The target is a bacterial co-chaperone HscB C-terminal oligomerisation domain-containing protein.

Target sequence: MLVEISPGEMIDKITILSIKSDMISDEDKLKNINYEHSILLKTRDKFLPQSPELEKLSFNLREINEKLWKIEDEIRDCENRKDFSKTFIDLARAVYITNDERSNIKREINLLLGSKLIEEKSYQSYQ

Starting nanobody, numbered sequentially along the chain: EVQLVESGGGLVKPGGSLRLSCAASGFTLSRYNMAWFRQAPGKEREFVSAIDRDGGTKYADSVKGRFTISRDNAKNSLYLQMNSLRAEDTAVYYCARPSRGSSPTKYNKLDYWGQGTLVTVSS

Co-folded model of the target and the binder:
């Protein structure tokens, strides 16, 4: 079954799988993670135009997803200690703020690649 | 044993170009985020550029548009193409690898460093 996803969703999933591959130790889960990651990388390389702008946005999206991973770990530690002080509140707010940033980067990727496809079509028309 | 060996440094005039190389051994370079840092005399090491395992890149503001990071996974090597060099680019340049899963832009998160290669930009 094939599922259509936007370029921003694809890059987001690639960065998440990369982070999971670094952090998760369960070998069965790692096999599945690495397989899906490799498939998405091949799809990206085949269908998405490469550019310095996309490289920058991809890096930034990975940084945001790494930040979310760390925030989730810290929140779980607070829950385990039943520590609901200012630190917990700051972390909970950080989840929402960081997810907004993640959504913005995904939108920027979608806009970039829409604009890139239009430009490439124009060049092909003149040739 | 993990090793990073930089090469390609030297003396160059302002406006010139150099290409730095970093040969990695003891690990598969494509599985790690990688970075270039530099240290000018009397200053702290500063971030120059990074490439993550998926090909995302980041540059310090001072080098954007002039420097390009790349890698060749078949040769297990990292590169830094430096164009339009300025006197302020004079420094020892280091190739570095973070802990797995760590950001390559943070000095204190880097497990391994090369020996460095000197770049001197002078008339």
């Amino acid at each position: 079954m094939l599922v259509e996803i936007s370029p921003g969703e694809m890059i987001d999933k690639i960065t998440i799988l990369s982070i999971k591959s670094d952090m998760i130790s369960d070998e069965d889960k790692l096999k599945n993670i690495n397989y899906e990651h490799s498939i998405l990388l091949k799809t990206r390389d085949k269908f998405l135009p490469q550019s310095p702008e996309l490289e920058k946005l991809s890096f930034n999206l990975r940084e945001i997803n790494e930040k979310l991973w760390k925030i989730e770990d810290e929140i779980r530690d607070c829950e385990n200690r039943k520590d609901f002080s200012k630190t917990f509140i700051d972390l909970a707010r950080a989840v929402y703020i960081t997810n907004d940033e993640r959504s913005n980067i995904k939108r920027e990727i979608n806009l970039l690649l829409g604009s890139k496809l239009i430009e490439e079509k124009s060049y092909q028309s003149y040739q | 044993e993990v090793q990073l060996v930089e090469s390609g440094g030297g003396l160059v005039k302002p406006g010139g170009s150099l290409r730095l190389s970093c040969a990695a051994s003891g690990f598969t370079l494509s599985r790690y985020n990688m970075a270039w840092f530099r240290q000018a005399p009397g200053k702290e090491r500063e971030f120059v550029s990074a490439i993550d395992r998926d090909g995302g890149t980041k540059y310090a503001d001072s080098v954007k548009g002039r420097f390009t990071i790349s890698r060749d996974n078949a040769k297990n090597s990292l590169y830094l193409q430096m164009n339009s060099l300025r006197a302020e680019d004079t420094a020892v340049y280091y190739c570095a690898r973070p802990s797995r899963g760590s950001s390559p832009t943070k000095y204190n998160k880097l497990d391994y460093w090369g020996q460095g290669t000197l770049v001197t930009v002078s008339s």

All structures and binding changes here are computed predictions, not measurements.

## Candidate 1

Problem: What does Thr57→Val/Lys58→Ala, in the binder's CDR2 loop, do to binding?

Solution: The pair is computed to be strongly favorable and becomes the reference, the design that is built on and compared against. Val57 loses threonine's side-chain hydrogen bond to target Glu55 but keeps the packing and the backbone-to-backbone hydrogen bond. Ala58 still rests against target Phe59 but gives up a salt bridge to target Glu63, which now hydrogen-bonds to binder Ser103. Compact nonpolar side chains may suit this helical surface, though neither mutation can be credited alone.

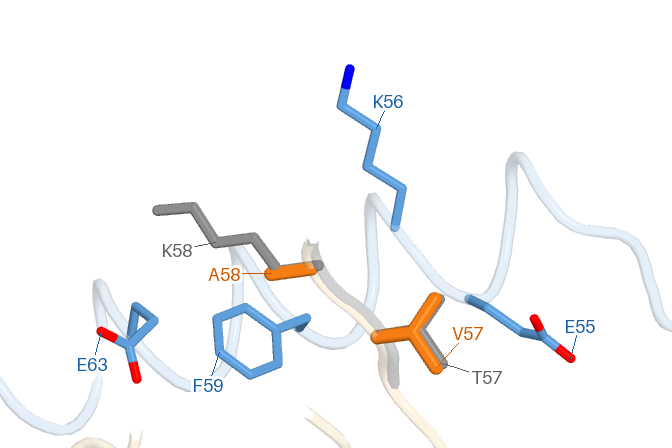
Thr57→Val/Lys58→Ala, with old side chains gray, new ones orange, and target Glu55, Lys56, Phe59 and Glu63 blue. Only one of the repeated predictions is pictured each time, with dashes for its possible hydrogen bonds; the text goes by what most predictions agree on, which may be fewer bonds.

## Candidate 2

Problem: How does CDR2 respond to Asp52→Ile/Gly56→Tyr/Val57→Met?

Solution: This set is computed to be strongly unfavorable. In the reference, binder Asp52 lies against target Phe59 and Arg62, binder Gly56 skims target Glu55, Ser58 and Phe59, and binder Val57 pairs with target Glu55. The candidate cannot be placed reliably, so its contacts are unknown, but added bulk may crowd the loop.

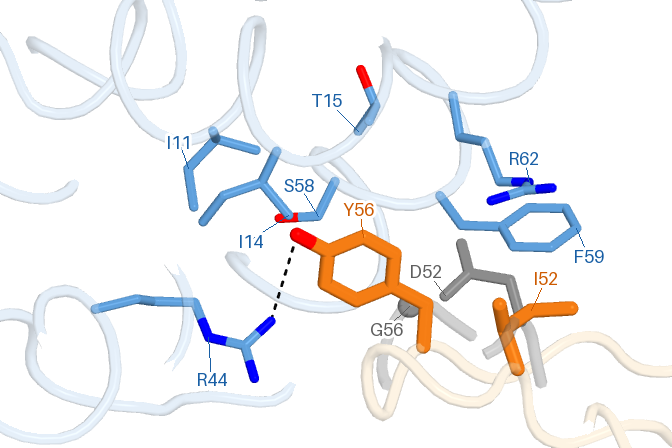
Asp52→Ile/Gly56→Tyr, with target Ile14, Arg44, Ser58, Phe59 and Arg62.

## Candidate 3

Problem: What happens when two glycines gain side chains through Gly56→Ile/Gly101→Arg?

Solution: The result is computed to be highly unfavorable, with no dependable pose. Binder Gly56 sits close to target Ser58 in the reference, and Gly101, in the binder's CDR3, makes a backbone hydrogen bond to target Asp22. Either site may need glycine's small size or backbone freedom.

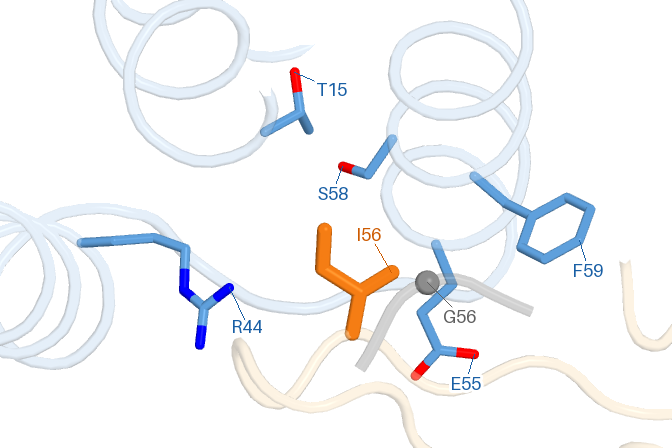
Gly56→Ile, with target Glu55, Ser58 and Phe59.

## Candidate 4

Problem: How does Gly55→Tyr/Ser99→Thr/Asp111→Glu compare with the reference?

Solution: It is computed to be favorable, and all three mutations carry forward into the new reference. Binder Gly55 only brushes target Glu55, while the tyrosine lightly touches target Arg44 as well. Binder positions 99 and 111, in CDR3, make no consistent target contact before or after. These small differences do not explain the gain.

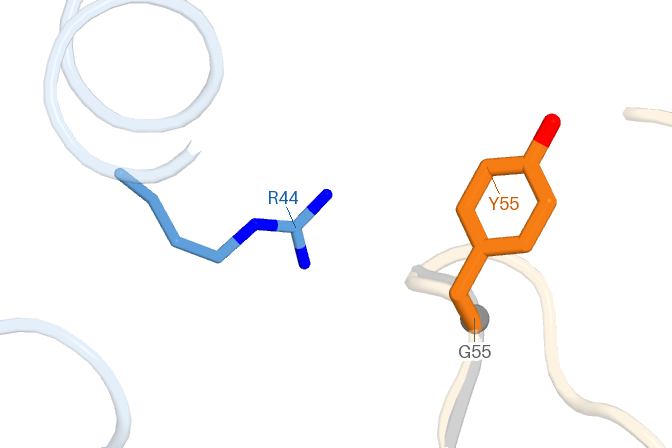
Gly55→Tyr, with target Arg44.

## Candidate 5

Problem: What is the effect of Tyr55→Arg/Arg100→Tyr/Thr105→Leu?

Solution: The combination is computed to be unfavorable, so candidate 4 remains the reference. Arg55 forms a salt bridge with target Asp45 but brings its positive charge near target Arg44. Tyr100 still lies against target Asp22, without the salt bridge arginine makes there. Leu105 touches target Glu63 in addition to Phe59, and binder Arg53 gains a hydrogen bond to target Ser21. The repulsion and the lost charge pair may outweigh these additions.

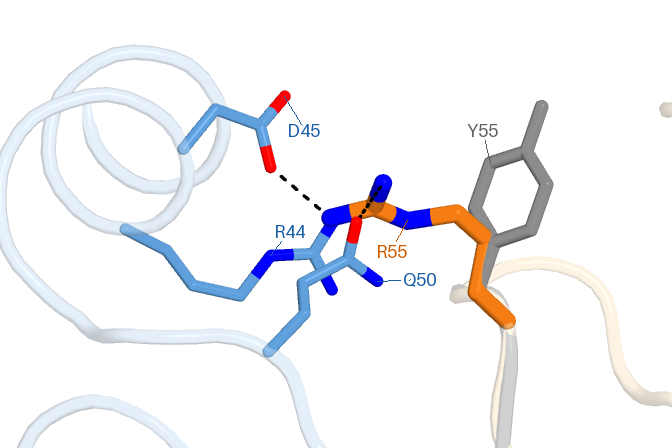
Tyr55→Arg, with target Arg44, Asp45 and Gln50.

## Candidate 6

Problem: Which way does Asp52→Asn/Gly101→Lys/Ser103→His move binding?

Solution: The shift is computed to be strongly unfavorable. In the reference, binder Asp52 forms a salt bridge with target Arg62, binder Ser103 hydrogen-bonds to target Glu63, and binder Gly101 grazes target Asp22, Met23 and Glu66. Neutral asparagine cannot keep that bridge, which may contribute, but there is no trustworthy structure to check.

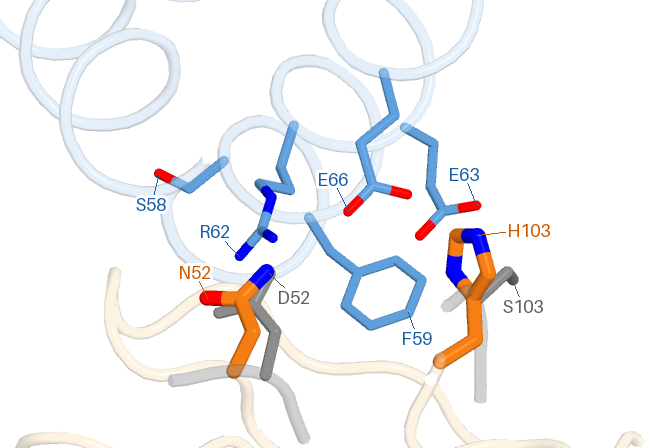
Asp52→Asn/Ser103→His, with target Phe59, Arg62, Glu63 and Glu66.

## Candidate 7

Problem: What follows from Arg53→Ser/Gly56→Asn/Ala58→Pro, all within CDR2?

Solution: Together they are computed to be very unfavorable, and the binder's placement becomes uncertain. Serine cannot reproduce the salt bridge from binder Arg53 to target Asp22. Asparagine and proline could also distort the stretch of loop that runs along target Phe59.

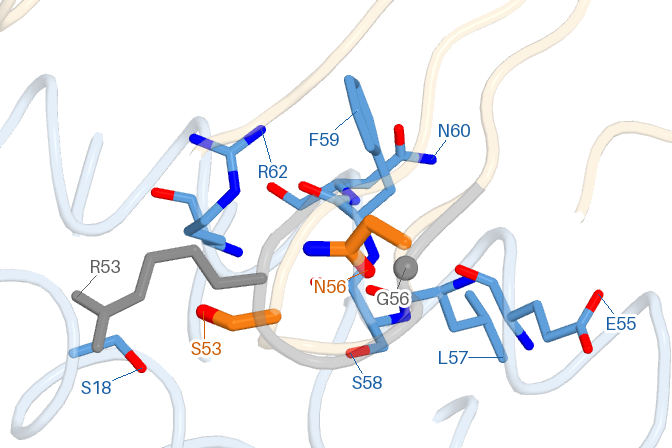
Arg53→Ser/Gly56→Asn laid onto the reference pose, with target Ser18, Glu55, Phe59 and Arg62.

## Candidate 8

Problem: How does the binder fare with Arg53→Lys/Gly101→Ser/Ser102→Thr?

Solution: Although chemically modest, these mutations are computed to be strongly unfavorable. Lys53 keeps the salt bridge to target Asp22 and adds hydrogen bonds to target Ser18 and Ser21, but sits near the positive target Arg62. That arginine switches its salt bridge from binder Asp52 to binder Asp54. Ser101 packs against target Asp22 and Met23, hydrogen-bonding to the former, while Thr102, like serine, only grazes target Glu66. The rearranged charges may cost more than the new hydrogen bonds return.

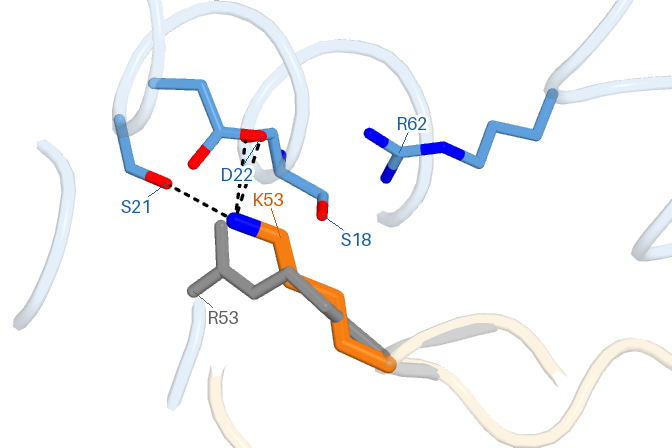
Arg53→Lys, with target Ser18, Ser21, Asp22 and Arg62.

## Candidate 9

Problem: Asp52→Thr/Val57→Thr/Ala58→Glu moves a negative charge along CDR2. What results?

Solution: The change is computed to be highly unfavorable and yields no reliable pose. It removes the binder's charge partner for target Arg62 and puts polar groups where binder Val57 and Ala58 meet target Glu55 and Phe59. Any of these could be responsible.

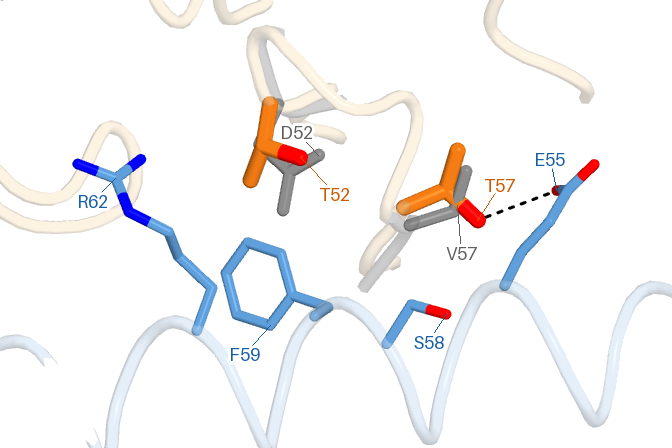
Asp52→Thr/Val57→Thr, with target Glu55, Phe59 and Arg62.

## Candidate 10

Problem: What does Asn33→Phe/Asp54→Glu, spanning CDR1 and CDR2, do?

Solution: This pair is computed to be strongly unfavorable. In the reference, binder Asp54 nestles against target Ile14, hydrogen-bonds to target Ser18 and His37, and has a backbone hydrogen bond with target Arg44. Binder Asn33 just reaches target Arg62 and Glu66. The new contacts are unresolved, but glutamate's extra methylene might upset that polar network, or the phenyl ring might not fit.

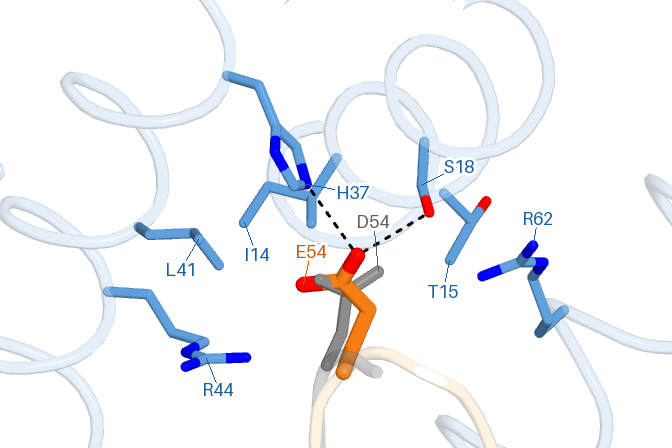
Asp54→Glu, with target Ile14, Ser18, His37 and Arg44.

## Candidate 11

Problem: Does Tyr55→Asp/Ser103→Lys/Pro104→Trp help or hinder?

Solution: It is computed to be very unfavorable, leaving no settled binding mode. The mutations replace the binder hydroxyl that bonds to target Glu63, the proline resting on target Phe59, and the tyrosine near target Arg44 and Glu55. Lysine and tryptophan may be too large for this part of CDR3.

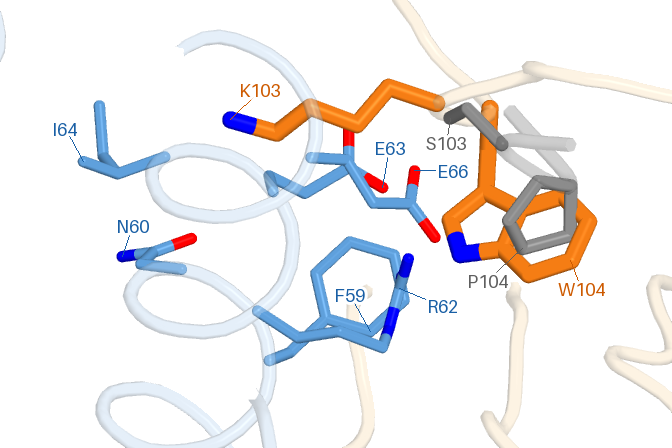
Ser103→Lys/Pro104→Trp laid onto the reference pose, with target Phe59, Glu63 and Glu66.

## Candidate 12

Problem: What comes of placing two aromatic side chains in CDR2 with Asp54→Trp/Val57→Trp?

Solution: The outcome is computed to be strongly unfavorable. Tryptophan cannot mimic the carboxylate that bonds to target Ser18 and His37, and it is much bulkier than the valine beside target Glu55. Crowding is plausible, though no credible pose is available to show it.

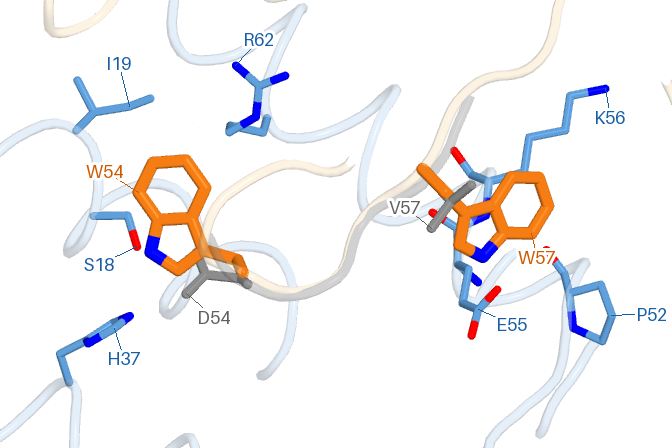
Asp54→Trp/Val57→Trp overlaid on the reference pose, with target Ser18, His37 and Glu55.

## Candidate 13

Problem: How does binding respond to Gly56→Ala/Pro104→Ile?

Solution: The response is computed to be highly unfavorable, and the complex is poorly defined. Both original binder residues border target Phe59, the glycine only lightly. Glycine permits unusual backbone angles and proline restricts them, so replacing either may alter loop shape.

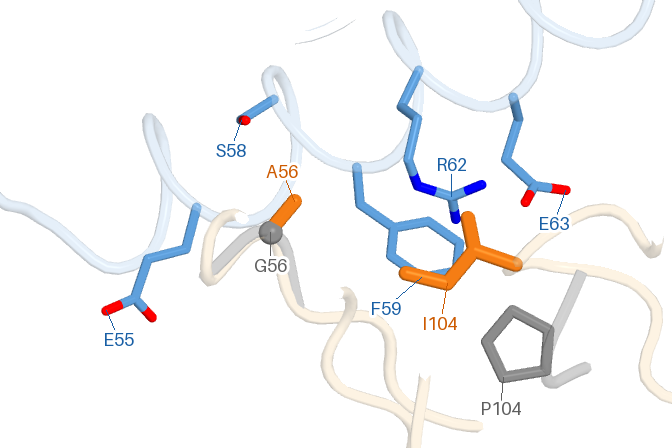
Gly56→Ala/Pro104→Ile laid onto the reference pose, with target Ser58, Phe59 and Glu63.

## Candidate 14

Problem: What does Val57→Thr/Ala58→Gln do to the reference?

Solution: These mutations are computed to be strongly unfavorable. Thr57 regains its side-chain hydrogen bond to target Glu55, and Gln58 keeps contact with target Phe59. Elsewhere, binder Arg100 gains a hydrogen bond to the backbone of target Ser21, while binder Asp52 loses its salt bridge to target Arg62. As in candidate 1, the compact nonpolar pair seems to serve better than extra polar groups.

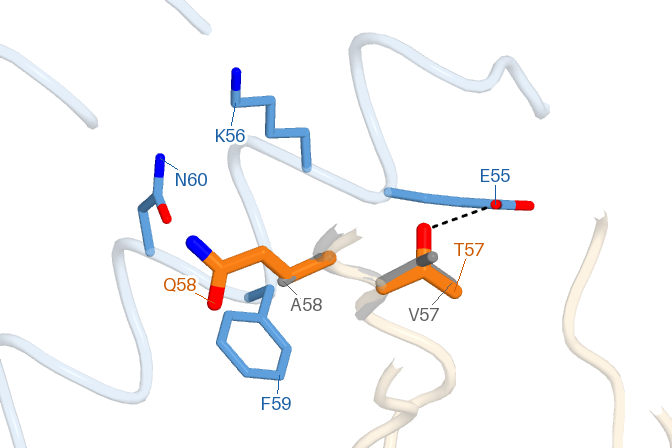
Val57→Thr/Ala58→Gln, with target Glu55, Lys56, Phe59 and Asn60.

## Candidate 15

Problem: What if Tyr55→Gly/Val57→Thr restores two starting residues?

Solution: The reversal is computed to be very unfavorable, with no clear placement on the target. It removes tyrosine's light contact with target Arg44 and returns a hydroxyl to the position beside target Glu55. This suggests that binder Tyr55, Val57 or both matter, without separating them.

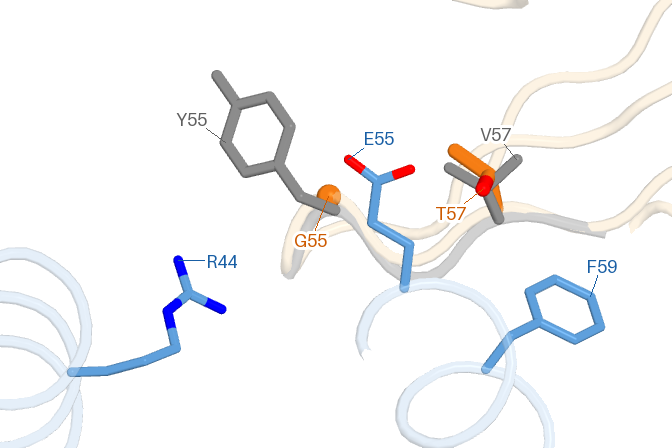
Tyr55→Gly/Val57→Thr overlaid on the reference pose, with target Arg44, Glu55 and Phe59.

## Candidate 16

Problem: How does CDR3 take to Gly101→Glu/Ser103→Phe?

Solution: The pair is computed to be strongly unfavorable. Glutamate adds negative charge at a site near target Asp22 and Glu66, and phenylalanine cannot keep serine's hydrogen bond to target Glu63. With the pose uncertain, both explanations remain inferences.

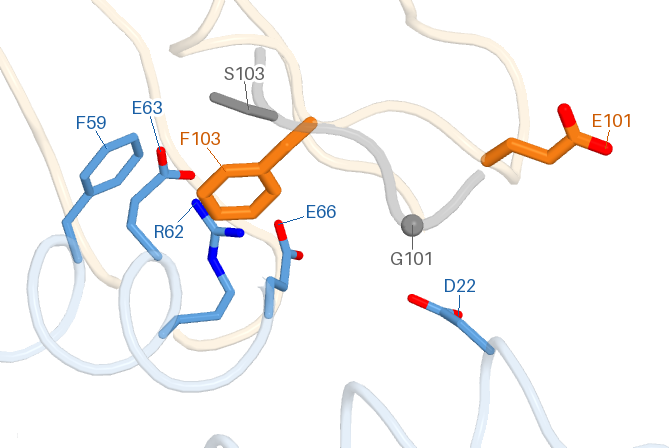
Gly101→Glu/Ser103→Phe laid onto the reference pose, with target Asp22, Glu63 and Glu66.

## Candidate 17

Problem: Where does Tyr55→Gly/Gly101→Ser/Leu110→Pro leave the binder?

Solution: This combination is computed to be highly unfavorable and gives no dependable complex. It strips the ring near target Arg44 and adds a side chain near target Asp22. Binder Leu110 has no lasting target contact, so any effect of proline there is probably through loop shape.

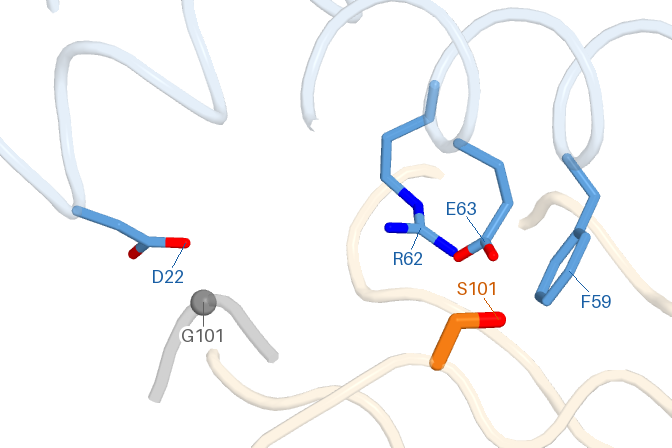
Gly101→Ser overlaid on the reference pose, with target Asp22, Arg62 and Glu63.

## Candidate 18

Problem: What is the verdict on Gly101→Ala/Ser103→Asp/Thr105→Phe?

Solution: The set is computed to be strongly unfavorable, and its contacts cannot be assigned. Aspartate may repel target Glu63, which the reference serine hydrogen-bonds to. Alanine and phenylalanine also add bulk near target Asp22 and Phe59, respectively.

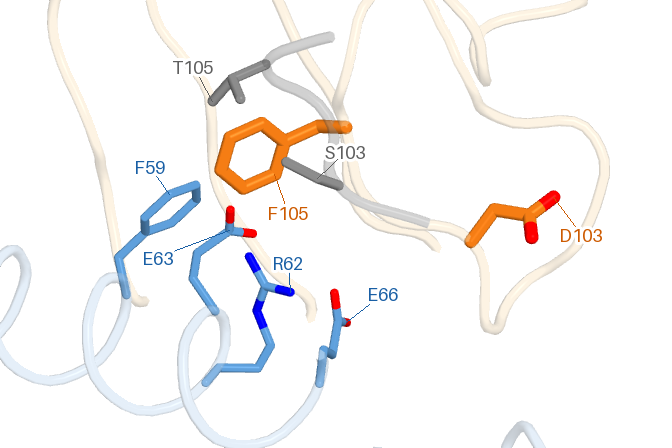
Ser103→Asp/Thr105→Phe laid onto the reference pose, with target Phe59, Glu63 and Glu66.

## What the predictions favor

Candidate 4 is the best design overall, carrying Gly55→Tyr/Thr57→Val/Lys58→Ala/Ser99→Thr/Asp111→Glu. Its predicted binding is far better than the starting nanobody's, and its interface is modelled with moderate confidence.

Final sequence: EVQLVESGGGLVKPGGSLRLSCAASGFTLSRYNMAWFRQAPGKEREFVSAIDRDYGVAYADSVKGRFTISRDNAKNSLYLQMNSLRAEDTAVYYCARPTRGSSPTKYNKLEYWGQGTLVTVSS

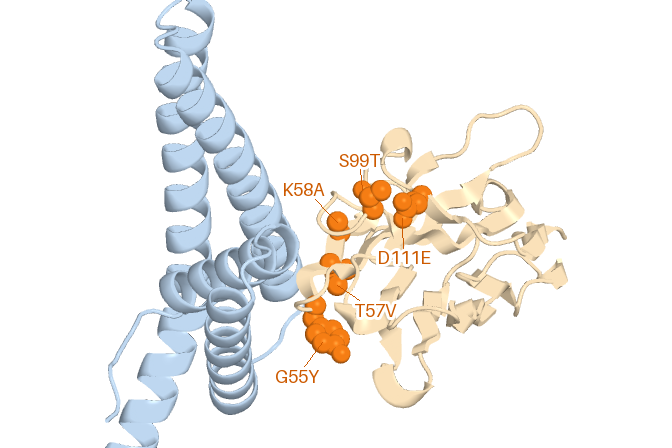
The whole final complex, with the target pale blue, the binder pale orange, and side chains that differ from the start as orange spheres.

The predictions favor a binder that surrounds target Phe59 with compact side chains: Ala50, Asp52 and Ala58 from CDR2, and Pro104 and Thr105 from CDR3. They prefer nonpolar Val57 together with Ala58, with the valine backbone bonded to that of target Glu55. Binder Tyr55 belongs to a favorable set, though its own contribution is unresolved.

Around this core, the modelled interface uses matched polar partners: binder Asp52 with target Arg62, binder Arg53 and Arg100 with target Asp22, binder Asp54 with target Ser18 and His37, and binder Ser103 with target Glu63.

Because mutations come in groups, lessons about single positions are tentative. Still, the predictions argue against replacing binder Gly56 or Gly101, enlarging the core side chains, disturbing those polar pairs, or bringing positive charge close to target Arg44 or Arg62, even when new hydrogen bonds come with the change.